# Shaping a minibinder for an anti-sigma factor antagonist

The target is an anti-sigma factor antagonist from Adhaeribacter, possibly one domain of the full protein. Its site is a largely helical surface where leucines mix with small residues and a few polar ones.

Target sequence: MKIETEKLENISIVKLYGELDASNAVKVDQTLSLLISEKPSQIWIDGTQINYISSAGLGVFLSHLQTLAEEKIELLFFGLNTKIKHVFAILGLDTLIPIVHSREEAETYIAIQPNADLQEEPRKEA

Starting binder, 68 residues: SRRRFSFEKRIIEAMARLFRLFLPEFGENPEIGRELKEMLEKFEKPRREGDFEAIQRAFKKFLRFVLN

Backbone model:
């Protein structure tokens, strides 16, 4: 499995290739820890080249969610195939992590809702 | 702070669901399967507010065990 990183202003983008399983999840974990320490505003996971994610691989992302929230770092995925999106939904991960279709949608999503984790109030009732 | 508490609870619930995915894969292994079942019991008991950090530490510890 190959990992590439890219910086776009205050956004760190991680592109993952192939199968994410127990044998390579440590490297993904280390990459995330490093990027979090740099305190970006956002981390995007480019999943367009991911063929498979094991339970252990999903656990790596899940294990960082509390730290990301504490540091006000938005995490999102884009480009996940339908099978992987379904696994996220079964686990309820899609309620914790925004999942969008493409890089273009990630750019649009964040531009509309910067730090949208603060969904504090519904609309006022008059 | 209430929304952060609700978010942490949802993380723990996702961890529990993930552990159930481990059960078919590792549940028959004598050491891993026992540890996995013990972790699932911790998620199923009523949780007090102070338990979230301890459960997340245990999750990270178990995850490292599985990754090796």
């Amino acid at each position: 499995m190959k990992i590439e990183t890219e910086k776009l202003e205050n956004i760190s983008i991680v592109k993952l290739y192939g199968e994410l399983d127990a044998s390579n999840a440590v490297k993904v974990d280390q990459t995330l820890s490093l990027l979090i320490s740099e305190k970006p505003s956002q981390i995007w996971i480019d999943g367009t080249q991911i063929n498979y994610i094991s339970s252990a691989g999903l656990g790596v992302f899940l294990s960082h969610l509390q730290t990301l929230a504490e540091e006000k770092i938005e995490l999102l995925f884009f480009g996940l195939n339908t099978k992987i999106k379904h696994v996220f939904a079964i686990l309820g991960l899609d309620t914790l992590i925004p999942i969008v279709h493409s890089r273009e949608e990630a750019e649009t999503y964040i531009a509309i809702q910067p730090n949208a984790d603060l969904q504090e109030e519904p609309r006022k009732e008059a | 702070s209430r929304r952060r508490f609700s978010f942490e609870k949802r993380i723990i619930e996702a961890m529990a669901r993930l552990f159930r995915l481990f059960l078919p894969e590792f549940g028959e292994n004598p050491e891993i399967g026992r540890e996995l079942k013990e972790m699932l019991e911790k998620f199923e008991k009523p949780r007090r507010e102070g338990d979230f950090e301890a459960i997340q530490r245990a999750f990270k510890k178990f995850l490292r065990f599985v990754l090796n």

Helices 1 and 3 of the binder face the site. Each trial makes one or two replacements in the parent, the best binder so far. All structures and outcomes here come from computation, not experiment.

## Helix 1 around target S55

### Trial 1

Problem: Will I to M at position 11, with F to Q at 22, strengthen predicted binding?

Solution: No, it weakens sharply. In the parent, I11 rests on target L65 and L96, and F22 covers target S55 and A56. The variant cannot be placed reliably, and either disturbed patch could be responsible.

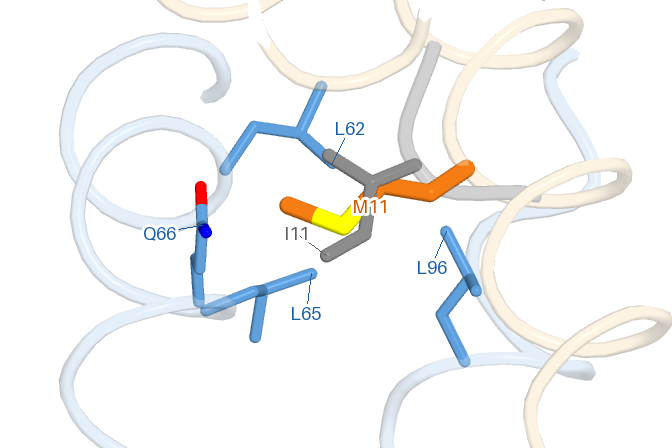
I to M at position 11 near target L65 and L96, with the old side chain gray, the new one orange and target residues blue. The close-ups each come from a single predicted structure, whose polar contacts are dashed; the text follows the consensus of the predictions, so the two can differ.

### Trial 2

Problem: How does F to W at position 22 affect predicted affinity?

Solution: It increases. F22 only packs against target S55 and A56, whereas W22 both packs against S55 and hydrogen bonds to it. Tryptophan's ring NH probably suits this small polar partner. W22 is carried forward.

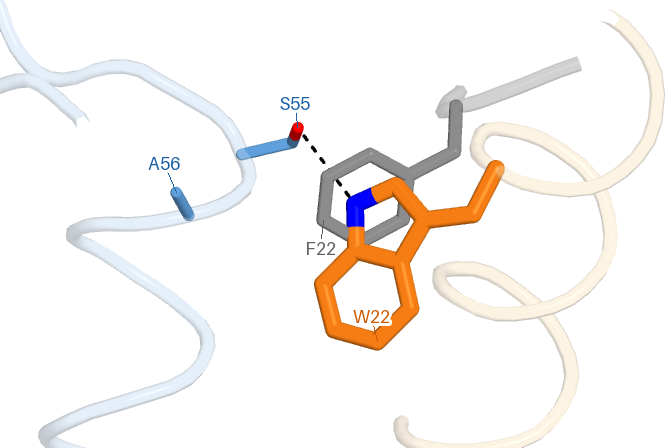
F to W at position 22, beside target S55 and A56.

### Trial 3

Problem: Where does L to R at position 18 land relative to the parent?

Solution: Far below it in predicted binding. L18 lies against target S55 and L91, while the arginine variant has no dependable pose. Burying a long, charged side chain here is probably costly.

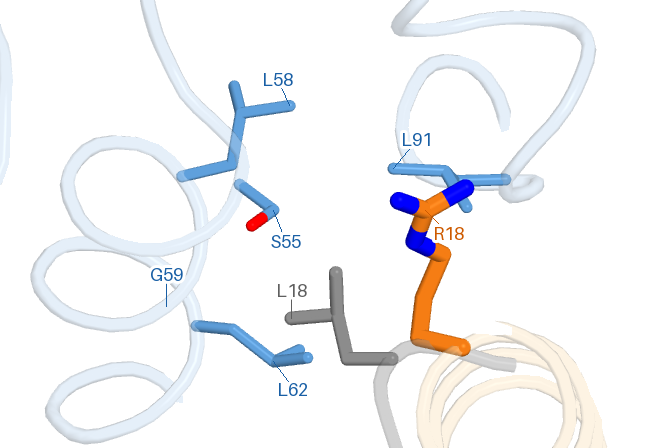
L to R at position 18, overlaid on the parent's pose near target S55, L62 and L91.

## Helix 3 and the binder's ends

### Trial 4

Problem: Is L to F at position 67 a predicted improvement or a regression?

Solution: A regression. L67 touches target V26, A56 and V60. F67 reaches target A22 and A56 but leaves both valines, and binder L63 also loses V60. The rigid ring seems to fit less well than a branched chain.

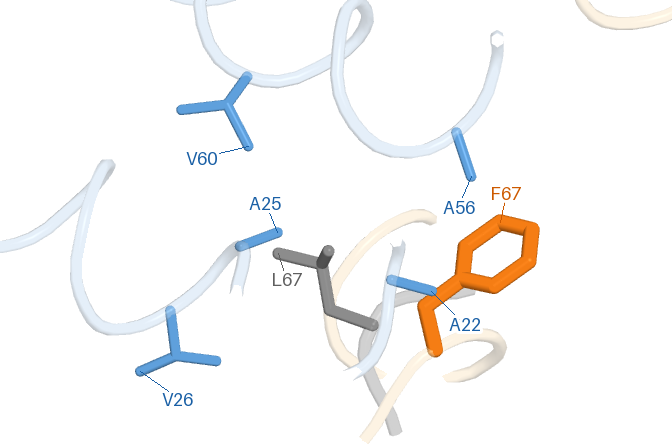
L to F at position 67, among target A22, V26, A56 and V60.

### Trial 5

Problem: Is R to M at position 4, with V to L at 66, bad news for predicted binding?

Solution: No, binding rises in the model. Neither new residue touches the target consistently, and position 66 actually gives up target A56. Binder K60 gains a hydrogen bond to the backbone of target S63, so the benefit may be indirect. Both replacements stay, though neither can be credited alone.

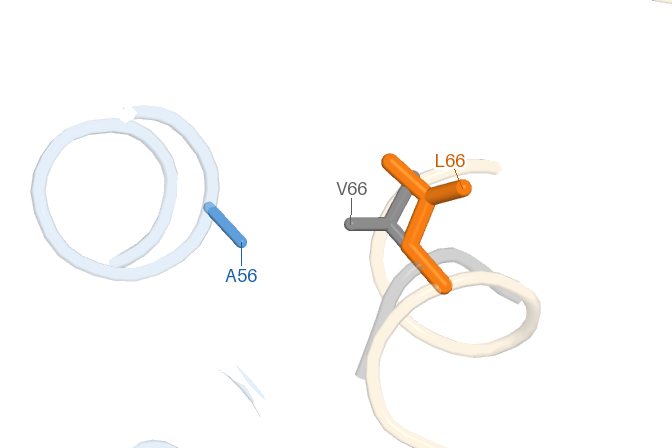
V to L at position 66, near target A56.

## The leucine patch and the central helix

### Trial 6

Problem: Does F to R at position 5, with A to V at 14, reduce predicted affinity?

Solution: No, it seems to increase. A14 touches only target L62, while V14 reaches L62, L91, G92, L93 and L96. Position 5 has no lasting contact before or after, so filling this hydrophobic hollow is the likelier, though unisolated, cause.

Elsewhere, binder E25 gains a hydrogen bond to target S55, and binder F52 takes over target Q66 from E8, I11 and Q56. Both replacements are kept.

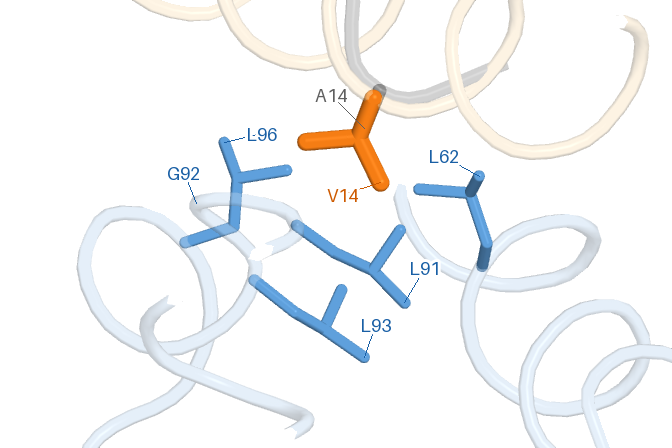
A to V at position 14, among target L62, L91, G92, L93 and L96.

### Trial 7

Problem: Will L to M at position 21, with F to S at 59, tighten predicted binding?

Solution: No, it becomes much weaker, and no convincing pose emerges. L21 only grazes target S55, but F59 spans target G59, L62 and S63. Glycine leaves room for a ring, which serine probably cannot fill, although the two replacements are not separated here.

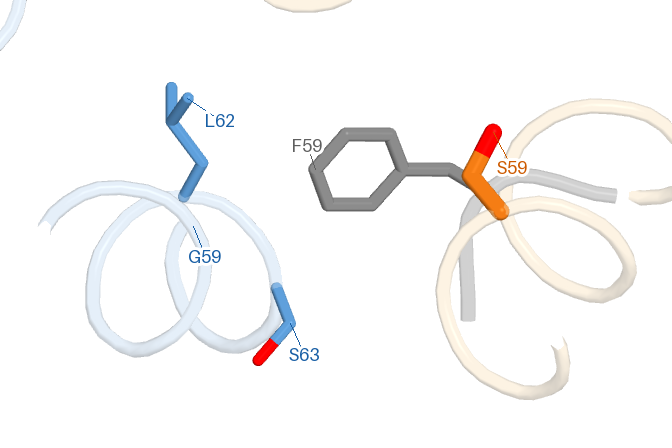
F to S at position 59, facing target G59, L62 and S63.

### Trial 8

Problem: What does I to L at position 11 do to predicted affinity?

Solution: It decreases. L11 keeps target L65 and L96, but binder M15 loses target L62 while binder F7 gains L65. Moving the side chain's branch point may unsettle the neighboring packing.

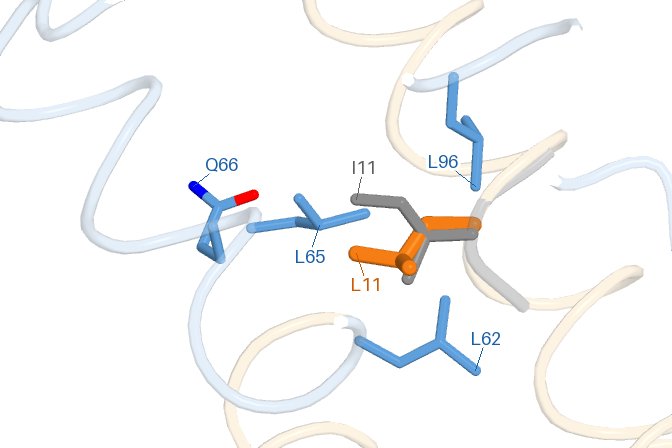
I to L at position 11, near target L62, L65 and L96.

## The flanks of helix 1 and the middle of helix 3

### Trial 9

Problem: Where does R to K at position 10, with W to F at 22, land against the parent?

Solution: Below it in predicted binding. K10 still touches target L96. F22 keeps target S55 and A56 but cannot hydrogen bond to S55, and target L91 passes from binder L18 to L21. The missing bond fits trial 2, though lysine may contribute too.

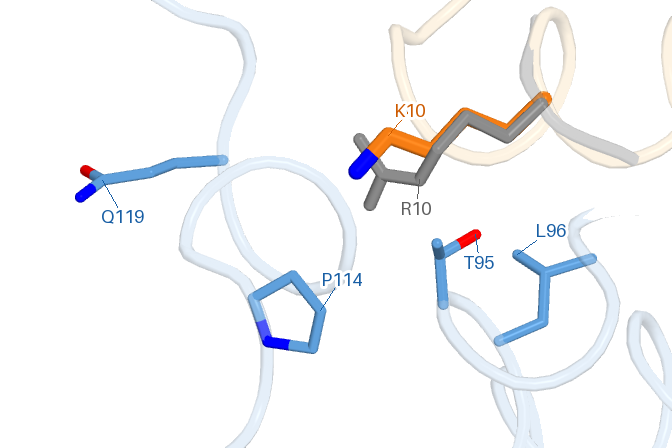
R to K at position 10, near target T95 and L96.

### Trial 10

Problem: Is I to V at position 11, with F to L at 59, a step forward or back for predicted binding?

Solution: A large step back. V11 keeps target L96 but loses L65, and L59 keeps target L62 and S63 but loses G59. Binder L18 also leaves target L91, and binder E25 loses its hydrogen bond. Both replacements are hydrophobic but smaller, suggesting that reach matters.

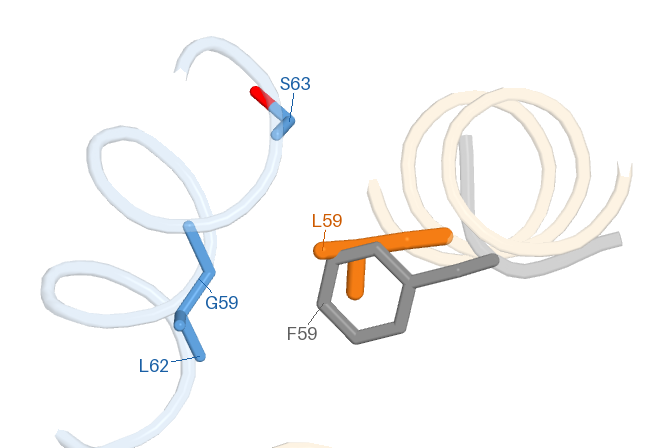
F to L at position 59, facing target G59, L62 and S63.

### Trial 11

Problem: Honestly, is L to M at position 21, with N to D at 68, bad news?

Solution: Yes, predicted binding suffers. M21 packs against target L91, where L21 merely brushed target S55, but binder E25 loses its bond to S55. Position 68 makes no stable contact either way, and the cause remains unclear. Since M21 docks here, F to S becomes the stronger suspect in trial 7.

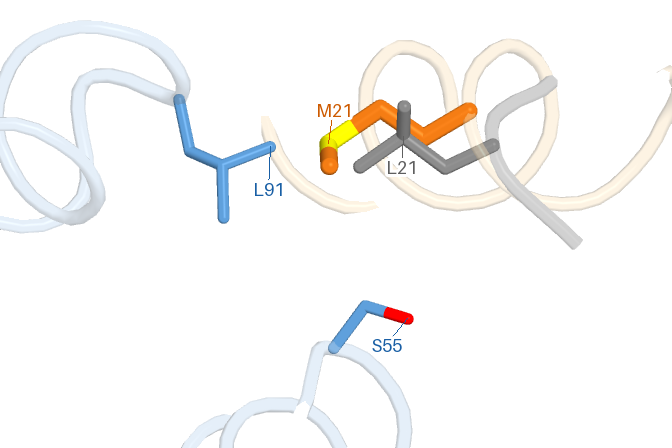
L to M at position 21, near target S55 and L91.

### Trial 12

Problem: Does E to L at position 25, with F to N at 59, lower predicted affinity?

Solution: Yes, it seems to fall steeply, and the pose becomes uncertain. Leucine cannot reproduce E25's hydrogen bond to target S55, and asparagine offers a small polar group where F59 covered target G59, L62 and S63. All three variants lacking F59 fare much worse, though each carries a second replacement.

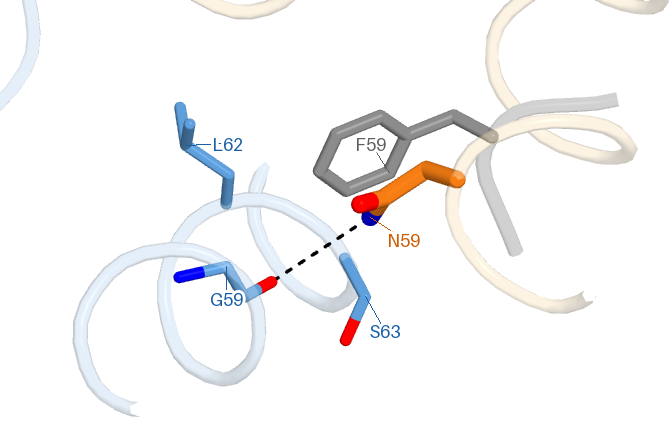
F to N at position 59, facing target G59, L62 and S63.

## Along helix 1 and at the tip of helix 3

### Trial 13

Problem: Will E to K at position 8, with I to T at 11, give stronger predicted binding?

Solution: No, weaker. Either residue at 8 only skims target Q66. T11 trades target L65 and L96 for L62, while binder E25 and F52 lose their target contacts. Threonine branches like isoleucine but is probably too short and polar for these leucines.

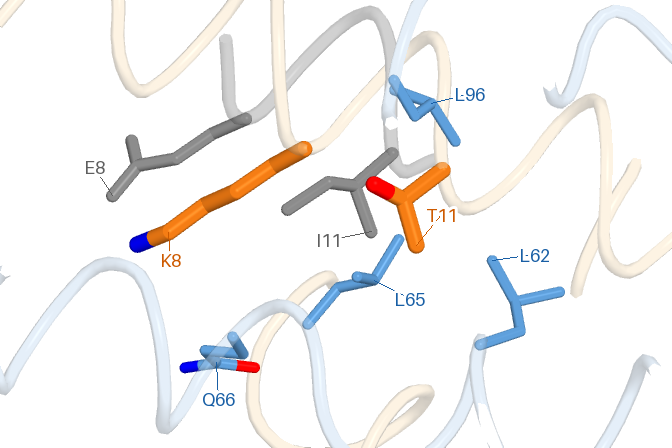
I to T at position 11 and E to K at 8, near target L62, L65, Q66 and L96.

### Trial 14

Problem: How does R to L at position 5, with L to I at 67, affect predicted affinity?

Solution: There is no discernible effect, so the parent stays. Position 5 remains free of steady contacts, and I67 keeps target A25 and V26 while losing A22. Gains by binder M4, F7 and E8 may offset losses by V14 and E25.

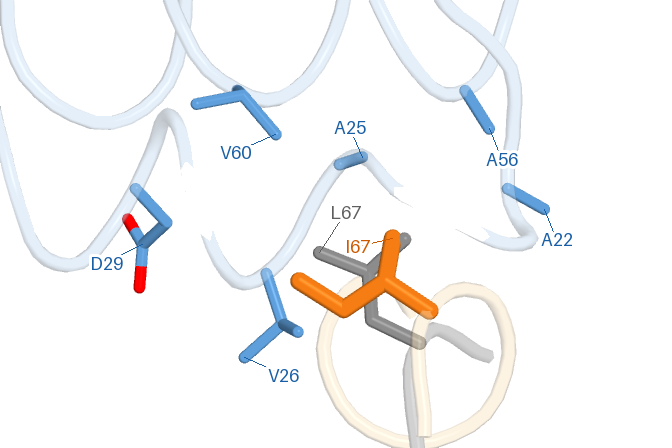
L to I at position 67, near target A22, A25 and V26.

### Trial 15

Problem: Where does R to K at position 10, on its own, land relative to the parent?

Solution: Below it in predicted binding. K10 keeps target L96 and even adds a salt bridge to target E121, so the contacts do not explain the drop. This replacement could also account for some of trial 9's decline.

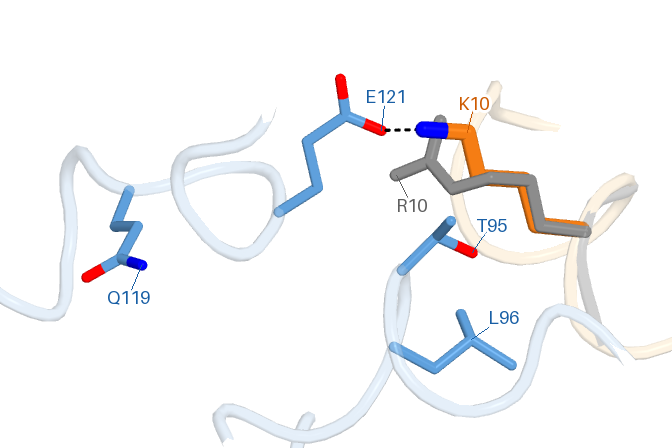
R to K at position 10, near target L96 and E121.

### Trial 16

Problem: Is E to N at position 8, with L to I at 18, a predicted improvement or a regression?

Solution: A regression. N8, like E8, hardly meets target Q66. I18 keeps target L91 but swaps S55 for L58, and binder V14 loses L91. Together with trial 3, this suggests that position 18 needs the right shape as well as hydrophobicity, although N8 may share the blame.

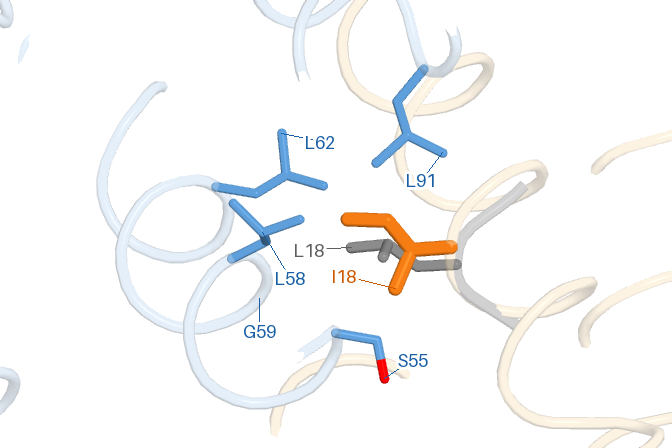
L to I at position 18, near target S55, L58 and L91.

## What this target wants

The best design comes from trial 6. It carries R to M at position 4, F to R at 5, A to V at 14, F to W at 22 and V to L at 66. It is predicted to bind far better than the start, with a confidently modelled interface.

Final sequence: SRRMRSFEKRIIEVMARLFRLWLPEFGENPEIGRELKEMLEKFEKPRREGDFEAIQRAFKKFLRFLLN

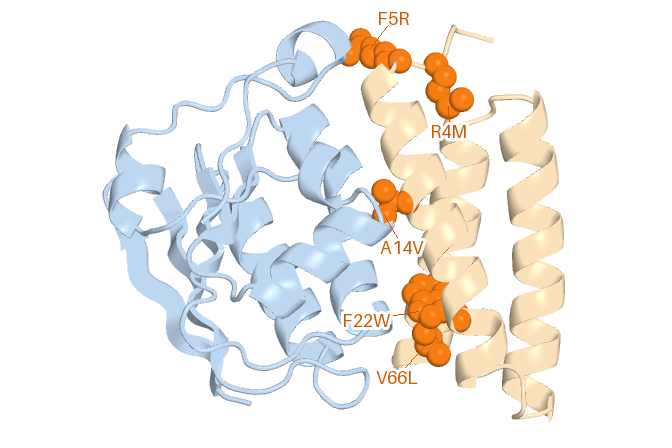
The final complex, with the target pale blue, the binder pale orange and the side chains that differ from the start as orange spheres.

On binder helix 1, the predictions favor closely fitted hydrophobic side chains: isoleucine at 11 against target L65 and L96, valine at 14 between target L62 and the L91 to L96 stretch, and leucine at 18 against target S55 and L91. They also favor tryptophan at 22, which joins binder E25 in hydrogen bonding to target S55, and arginine over lysine at 10. Binder R17 bonds to the backbone of target L91 but was never varied.

On helix 3, they favor phenylalanine at 59 over target G59, L62 and S63, and a branched aliphatic residue at 67 against target A25 and V26.

They argue against a charge at 18, a ring at 67 and even a subtle reshaping of I11. Smaller or polar residues at 11 and 59 also look unfavorable, though those were tested only in pairs.